The target was a DUF429 domain-containing protein from Bacteroidota.

Target sequence: MRVAGIDYGSKHAGTTVVAGFNGSSITLVQSAKKEDADLFILKWARQYHPAFIFLDAPLSLPGKYRYPDHYEDYFYRKADRALGAMSPMFLGGLSARAMQLAEQLRAMNIEVWEAYPAYLAKILELGPERYKKREEDIPAIRQQLEAHLPEGCCPERVSSWHQIDALLALITGLRYSRKEHLTFGQVEEGLIIV

Starting nanobody, numbered sequentially along the chain: QVQLVESGGGLVQAGGSLRLSCAASGFTSSIIATHWYRQAPGKEREWVAAIMSITGITHYADSVKGRFTISRDNAKNTVYLQMNSLKPEDTAVYYCNVQKLIGKRTYEEYWGQGTQVTVSS

All structures and effects on binding described here came from computational prediction, not from laboratory measurement.

The model suggested that Ile32Val, in the binder's CDR1, raised affinity for the target. Isoleucine had rested against the target's Met86 and Phe90, and valine, one carbon smaller, kept both hydrophobic partners. Elsewhere, the binder's Met52 gained contact with the target's Phe75, while the binder's Tyr37 lost its hydrogen bond to the target's Arg81. The smaller side chain may have let neighboring residues settle more comfortably, although the contacts gave no clear reason for the gain. This design became the template, the best so far and the basis for further substitutions.

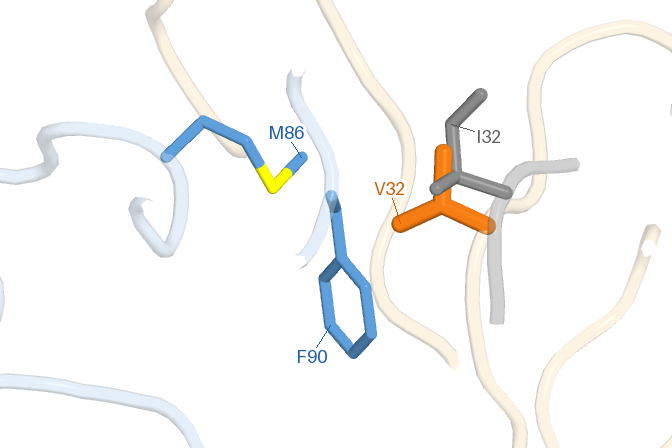
Ile32Val beside the target's Met86 and Phe90, with the old side chain in gray, the new one in orange and target residues in blue. The close-ups each come from a single predicted structure, whose polar contacts are dashed; the discussion ignores those that don't recur across predictions.

Tyr107Phe, in CDR3, gave a predicted looser binder than the template. Tyrosine had done several jobs here: it lay against the target's Tyr76, Gly84, Ala85 and Met86, formed a backbone-to-backbone hydrogen bond with Gly84, and hydrogen-bonded to the target's Arg81. Phenylalanine preserved the packing and the backbone bond but lost the bond to Arg81. Because the two residues differ only by a hydroxyl, the comparison suggested that this polar tip mattered. Tyr107 was retained.

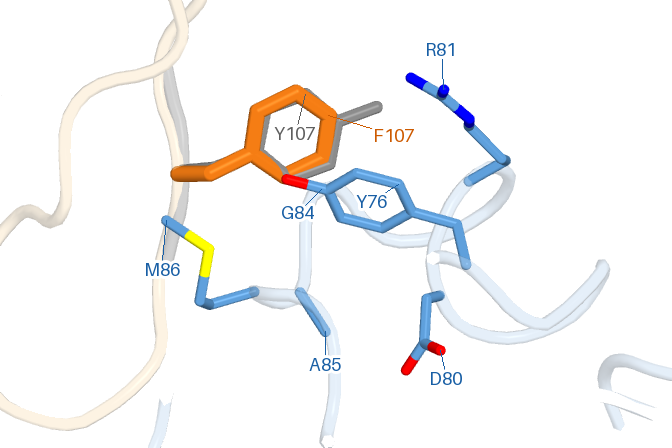
Tyr107Phe with the target's Tyr76, Arg81, Gly84, Ala85 and Met86.

Following Tyr107Gly, the binder was expected to hold the target more weakly. Glycine kept the backbone bond to the target's Gly84, which needs no side chain, but gave up all of the ring's packing and the bond to the target's Arg81. The binder's Tyr37 regained its own bond to Arg81, and the binder's Lys104 reached the target's Leu94. These gains apparently could not make up for the missing side chain, and the template stayed as it was.

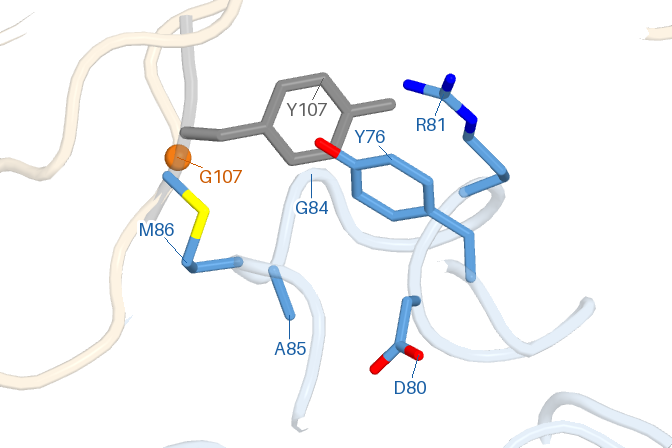
Tyr107Gly with the target's Tyr76, Arg81 and the Gly84 to Met86 stretch.

According to the model, Ala33Leu in CDR1 left affinity about where it was. Alanine had touched only the target's Phe90, whereas the longer leucine also reached its Phe75, and the binder's His59 picked up the target's Tyr74. Leucine is a natural partner for aromatic rings, and there was evidently room for it, but additional contact did not translate into a predicted benefit. The template kept Ala33.

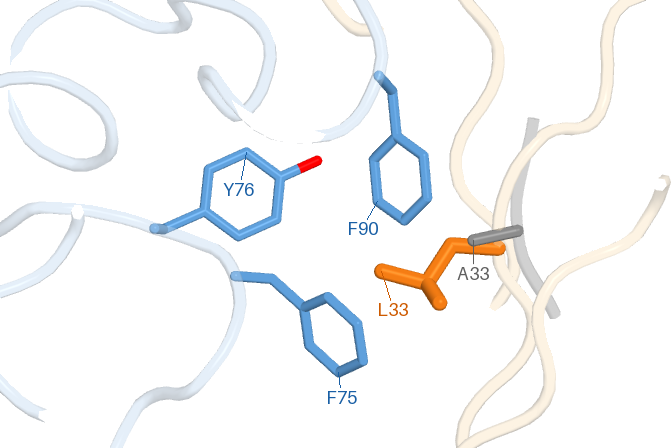
Ala33Leu near the target's Phe75, Tyr76 and Phe90.

Tyr107Arg produced a binder computed to be about as tight as the template. Arginine's long side chain covered the same target residues as the tyrosine ring, and the backbone bond to the target's Gly84 remained. It lost the hydrogen bond to the target's Arg81 and brought a like charge near that residue, but made a new bond to the backbone of the target's Ala85. The binder's Leu101 also gained packing on the target's Leu91, as did the binder's Lys104 on the target's Asp56 and Leu94. Together with the phenylalanine and glycine results, this suggested that position 107 benefited from both bulk and a hydrogen-bonding group. The substitution was not carried forward.

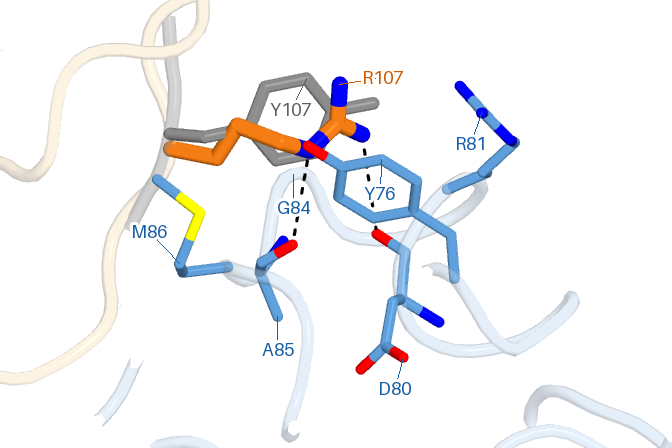
Tyr107Arg among the target's Tyr76, Arg81, Gly84, Ala85 and Met86.

After Glu109Lys, in CDR3, the binder was predicted to bind far more weakly. Glutamate had formed a salt bridge with the target's Arg81, and with lysine the model could no longer place the binder reliably. Reversing the charge probably turned attraction into repulsion, though there was no trustworthy structure in which to check this. Arginine at binder position 107 had been tolerated near the same target residue, so the cost of a positive charge seemed to depend on its placement and on what else the side chain offered. Glu109 stayed.

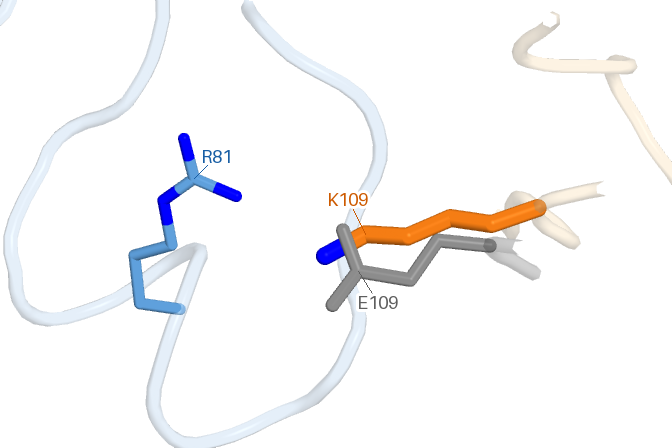
Glu109Lys beside the target's Arg81.

The model indicated that Val32Tyr + Lys100Val lowered affinity sharply. In the template, the binder's Val32 sat against the target's Met86 and Phe90, while Lys100 in CDR3 only grazed Met86. No dependable complex emerged for the new design. A tyrosine ring may have been too large for a site that had accommodated isoleucine and valine, but replacing the lysine could also have disturbed CDR3. Neither substitution was tested alone, and neither was kept.

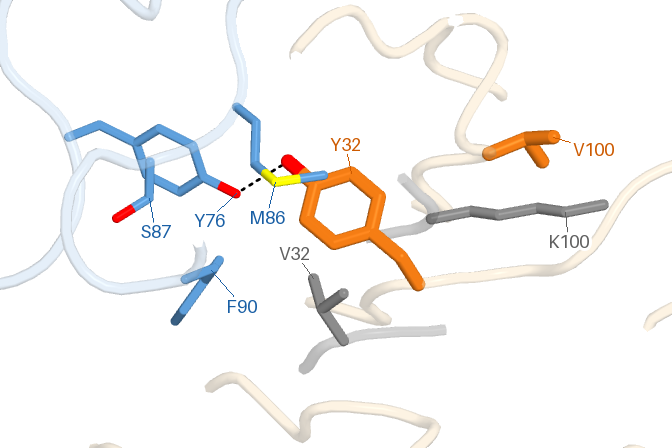
Val32Tyr + Lys100Val with the target's Tyr76, Met86, Ser87 and Phe90.

With Leu101Val in CDR3, the modelled binder was looser than the template. Both side chains touched the target's Met86, but the binder's Arg105 lost its hydrogen bond to the backbone of the target's Ala115. Valine is shorter and branches closer to the main chain, so it may have shifted the loop enough to affect a residue further along. The template kept Leu101.

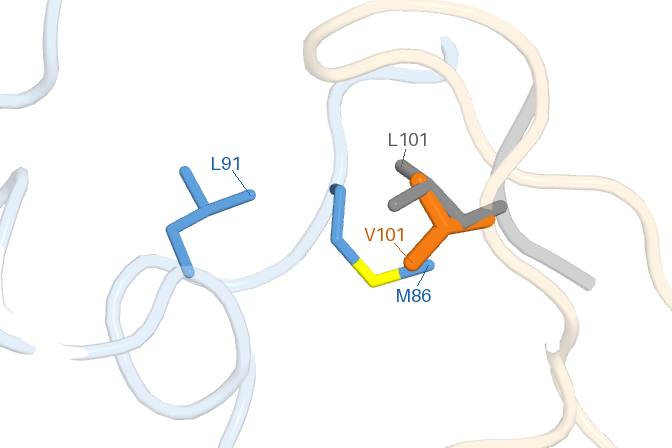
Leu101Val near the target's Met86 and Leu91.

Following Arg105Ser + Tyr107Asp, predicted binding was much weaker. The binder's Arg105 had been extensively engaged, forming salt bridges with the target's Asp56 and Glu114 and packing against its Ala57, Pro58, Leu91 and Tyr116. It had also hydrogen-bonded to the backbone at the target's Met86 and Ala115, and did all this despite the like charge of the target's Arg77 nearby. Serine has neither the reach nor the charge for that role, and aspartate could hardly replace the tyrosine ring at position 107. The model found no convincing arrangement for the complex, and the loss could not be divided between the substitutions. Both were discarded.

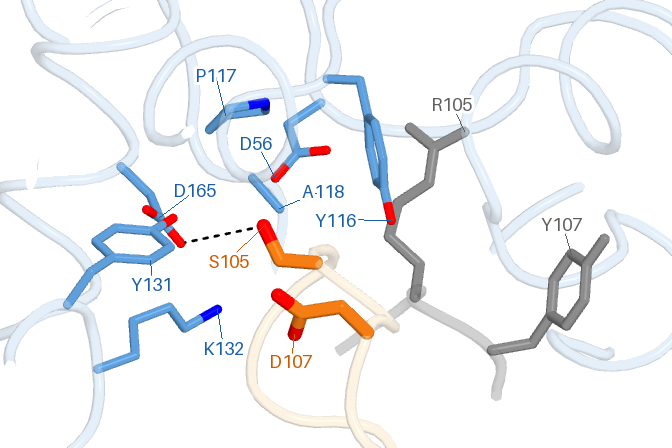
Arg105Ser + Tyr107Asp, shown with target residues including Asp56, Tyr116, Pro117 and Ala118.

The model suggested that Met52Ile + Gln99Asp left affinity higher than before. In CDR2, methionine had touched the target's Phe75 and Phe90, and isoleucine kept only Phe90. In CDR3, aspartate preserved the glutamine's packing and hydrogen bond with the target's Tyr76. Meanwhile, the binder's Glu109 lost its salt bridge to the target's Arg81. The contacts therefore did not explain the improvement. A less flexible side chain at 52 or a better-placed hydrogen bond at 99 might have helped, but neither could be credited separately. Both substitutions entered the template.

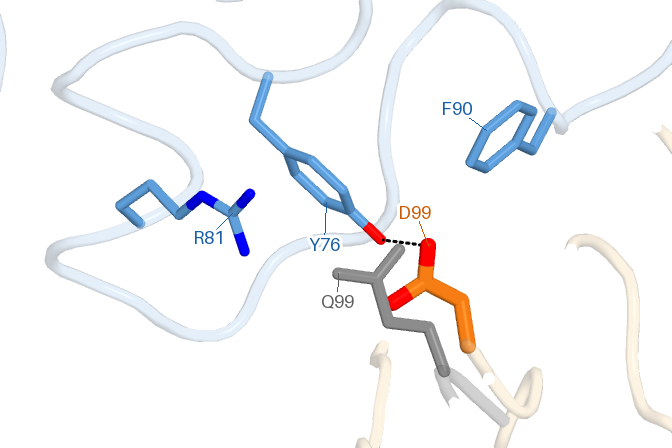
Gln99Asp with the target's Tyr76, Arg81 and Phe90.

Leu101Ile + Tyr107Glu yielded a far looser binder in the prediction, and no reliable binding geometry was found. The template's Leu101 had leaned on the target's Met86, and its Tyr107 had covered the target's Tyr76 and Gly84 to Met86 while bonding to Arg81. Isoleucine branches near the backbone, as the less favorable valine did at position 101. Glutamate might seem a good partner for Arg81, but it lacks the ring's broad packing surface. Either substitution could have been responsible, and the template was unchanged.

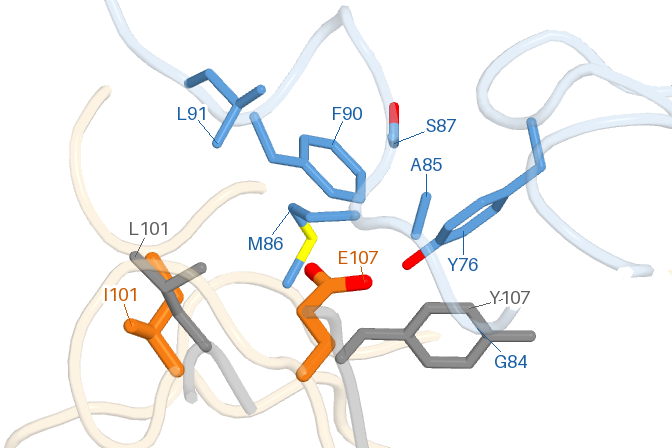
Leu101Ile + Tyr107Glu laid onto the template's pose, with the target's Tyr76, Gly84, Ala85, Met86 and Leu91.

After Asp99Glu, the binder was computed to bind much more weakly. Glutamate kept the hydrogen bond and packing with the target's Tyr76 and even added a salt bridge to the target's Arg81, so the contacts offered no explanation. Length alone was an unlikely cause, since the similarly sized glutamine had been tolerated, and aspartate carried the same charge. Perhaps the extra carbon placed that charge somewhere less favorable. A new salt bridge was no guarantee of a better design, and Asp99 remained.

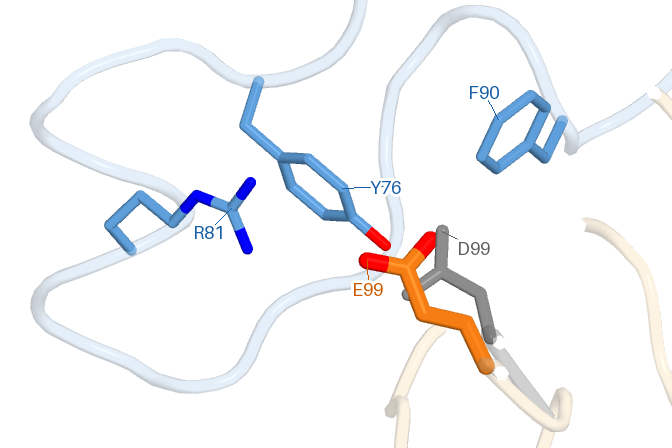
Asp99Glu beside the target's Tyr76, Arg81 and Phe90.

The model put affinity after Ser30Asn + Ala33Leu + Ile57Arg at roughly the template's level. Binder positions 30 and 57, in CDR1 and CDR2, made no consistent contact with the target before or after. Leu33 again added the target's Phe75 to its contact with Phe90. Around it, the binder's Ile52 gained the target's Phe75 and the binder's His59 gained the target's Tyr74, while Trp47 in the binder's framework lost Phe75. Packing on this aromatic patch was rearranged without a net predicted benefit, and none of the substitutions was adopted.

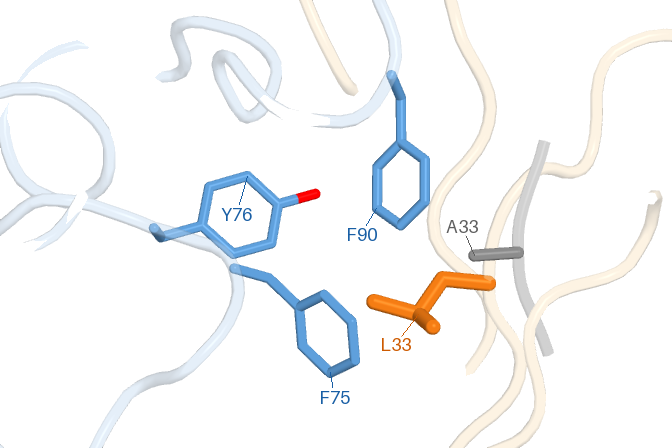
Ala33Leu against the target's Phe75, Tyr76 and Phe90.

Ala33Leu + Thr55Ser + Glu109Gly gave a predicted tighter binder than the template. Leu33 touched the target's Phe75 and Phe90, with the same shifts at the binder's Ile52, His59 and Trp47 as in the preceding design. Binder position 55, in CDR2, had no lasting target contact as threonine or serine. The binder's Glu109 by now only brushed the target's Arg81, and glycine made no consistent contact, so little was given up. Since the same repacking had just brought no gain, it could not readily explain this one. The other substitutions may have eased the shapes of their loops, but their contributions were not separated. All three joined the template.

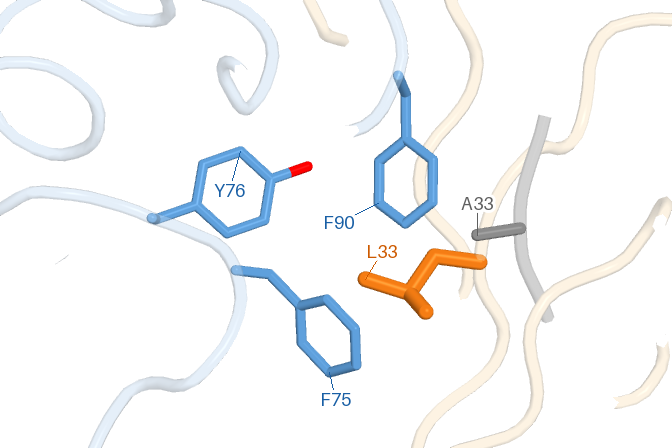
Ala33Leu alongside the target's Phe75, Tyr76 and Phe90.

Following Ile52Val + Leu101Tyr + Arg105Val, the binder was expected to bind far more weakly, and the model could not settle on a credible complex. The binder's Ile52 had packed against the target's Phe75 and Phe90, and its Leu101 against the target's Met86. Valine shortened the former, and tyrosine added bulk to the latter. Valine at 105 also could not reproduce the arginine's salt bridges to the target's Asp56 and Glu114. That loss was a plausible cause, but Arg105 was never replaced on its own. The template stood.

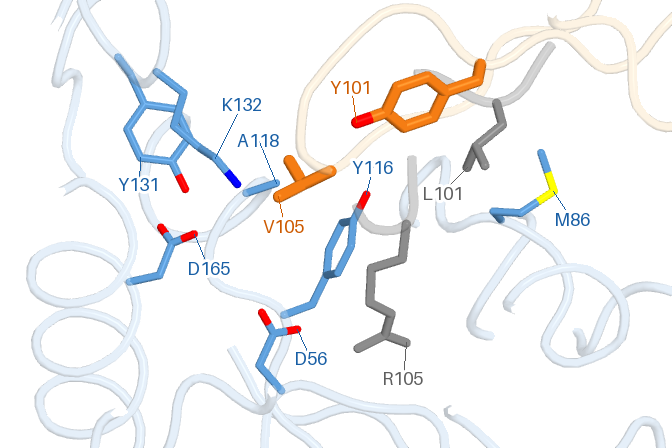
Arg105Val + Leu101Tyr laid onto the template's pose, with target residues including Asp56, Met86 and Tyr116.

The best design overall thus carried Ile32Val + Ala33Leu + Met52Ile + Thr55Ser + Gln99Asp + Glu109Gly. It was predicted to bind far better than the starting nanobody, with a confidently modelled interface.

Final sequence: QVQLVESGGGLVQAGGSLRLSCAASGFTSSIVLTHWYRQAPGKEREWVAAIISISGITHYADSVKGRFTISRDNAKNTVYLQMNSLKPEDTAVYYCNVDKLIGKRTYEGYWGQGTQVTVSS

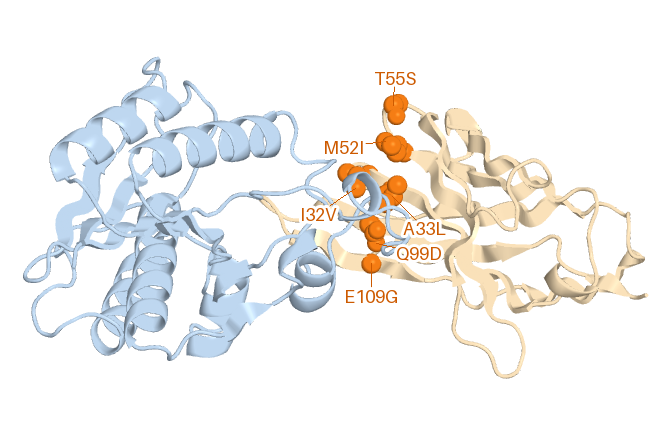
The final complex, with the target in pale blue, the binder in pale orange and side chains that differ from the start as orange spheres.

Taken together, the predictions favored a binder that covered the target's Phe75, Phe90 and Met86 with small or medium aliphatic side chains: valine at 32, alanine or leucine at 33, isoleucine at 52 and leucine at 101. The binder's Trp47, Ala50 and His59, never varied, completed the packing on the target's Tyr74 and Phe75. The target's acidic residues were met by positive charges from CDR3, with Lys104 pairing with Asp7 and Asp56, and Arg105 with Asp56 and Glu114. The case for these rested mainly on their contacts, since Lys104 was never substituted and Arg105 only in combination.

Near the target's Tyr76 and Arg81, the predictions favored aspartate at binder position 99 and a large side chain able to hydrogen-bond at 107, either tyrosine or arginine. Position 109 did not need its salt bridge. The model argued against lysine at 109, glutamate at 99, valine at 101, and phenylalanine or glycine at 107. It also disfavored, with less certain attribution, the combinations that removed Arg105, put an acid at 107 or placed tyrosine at 32 or 101.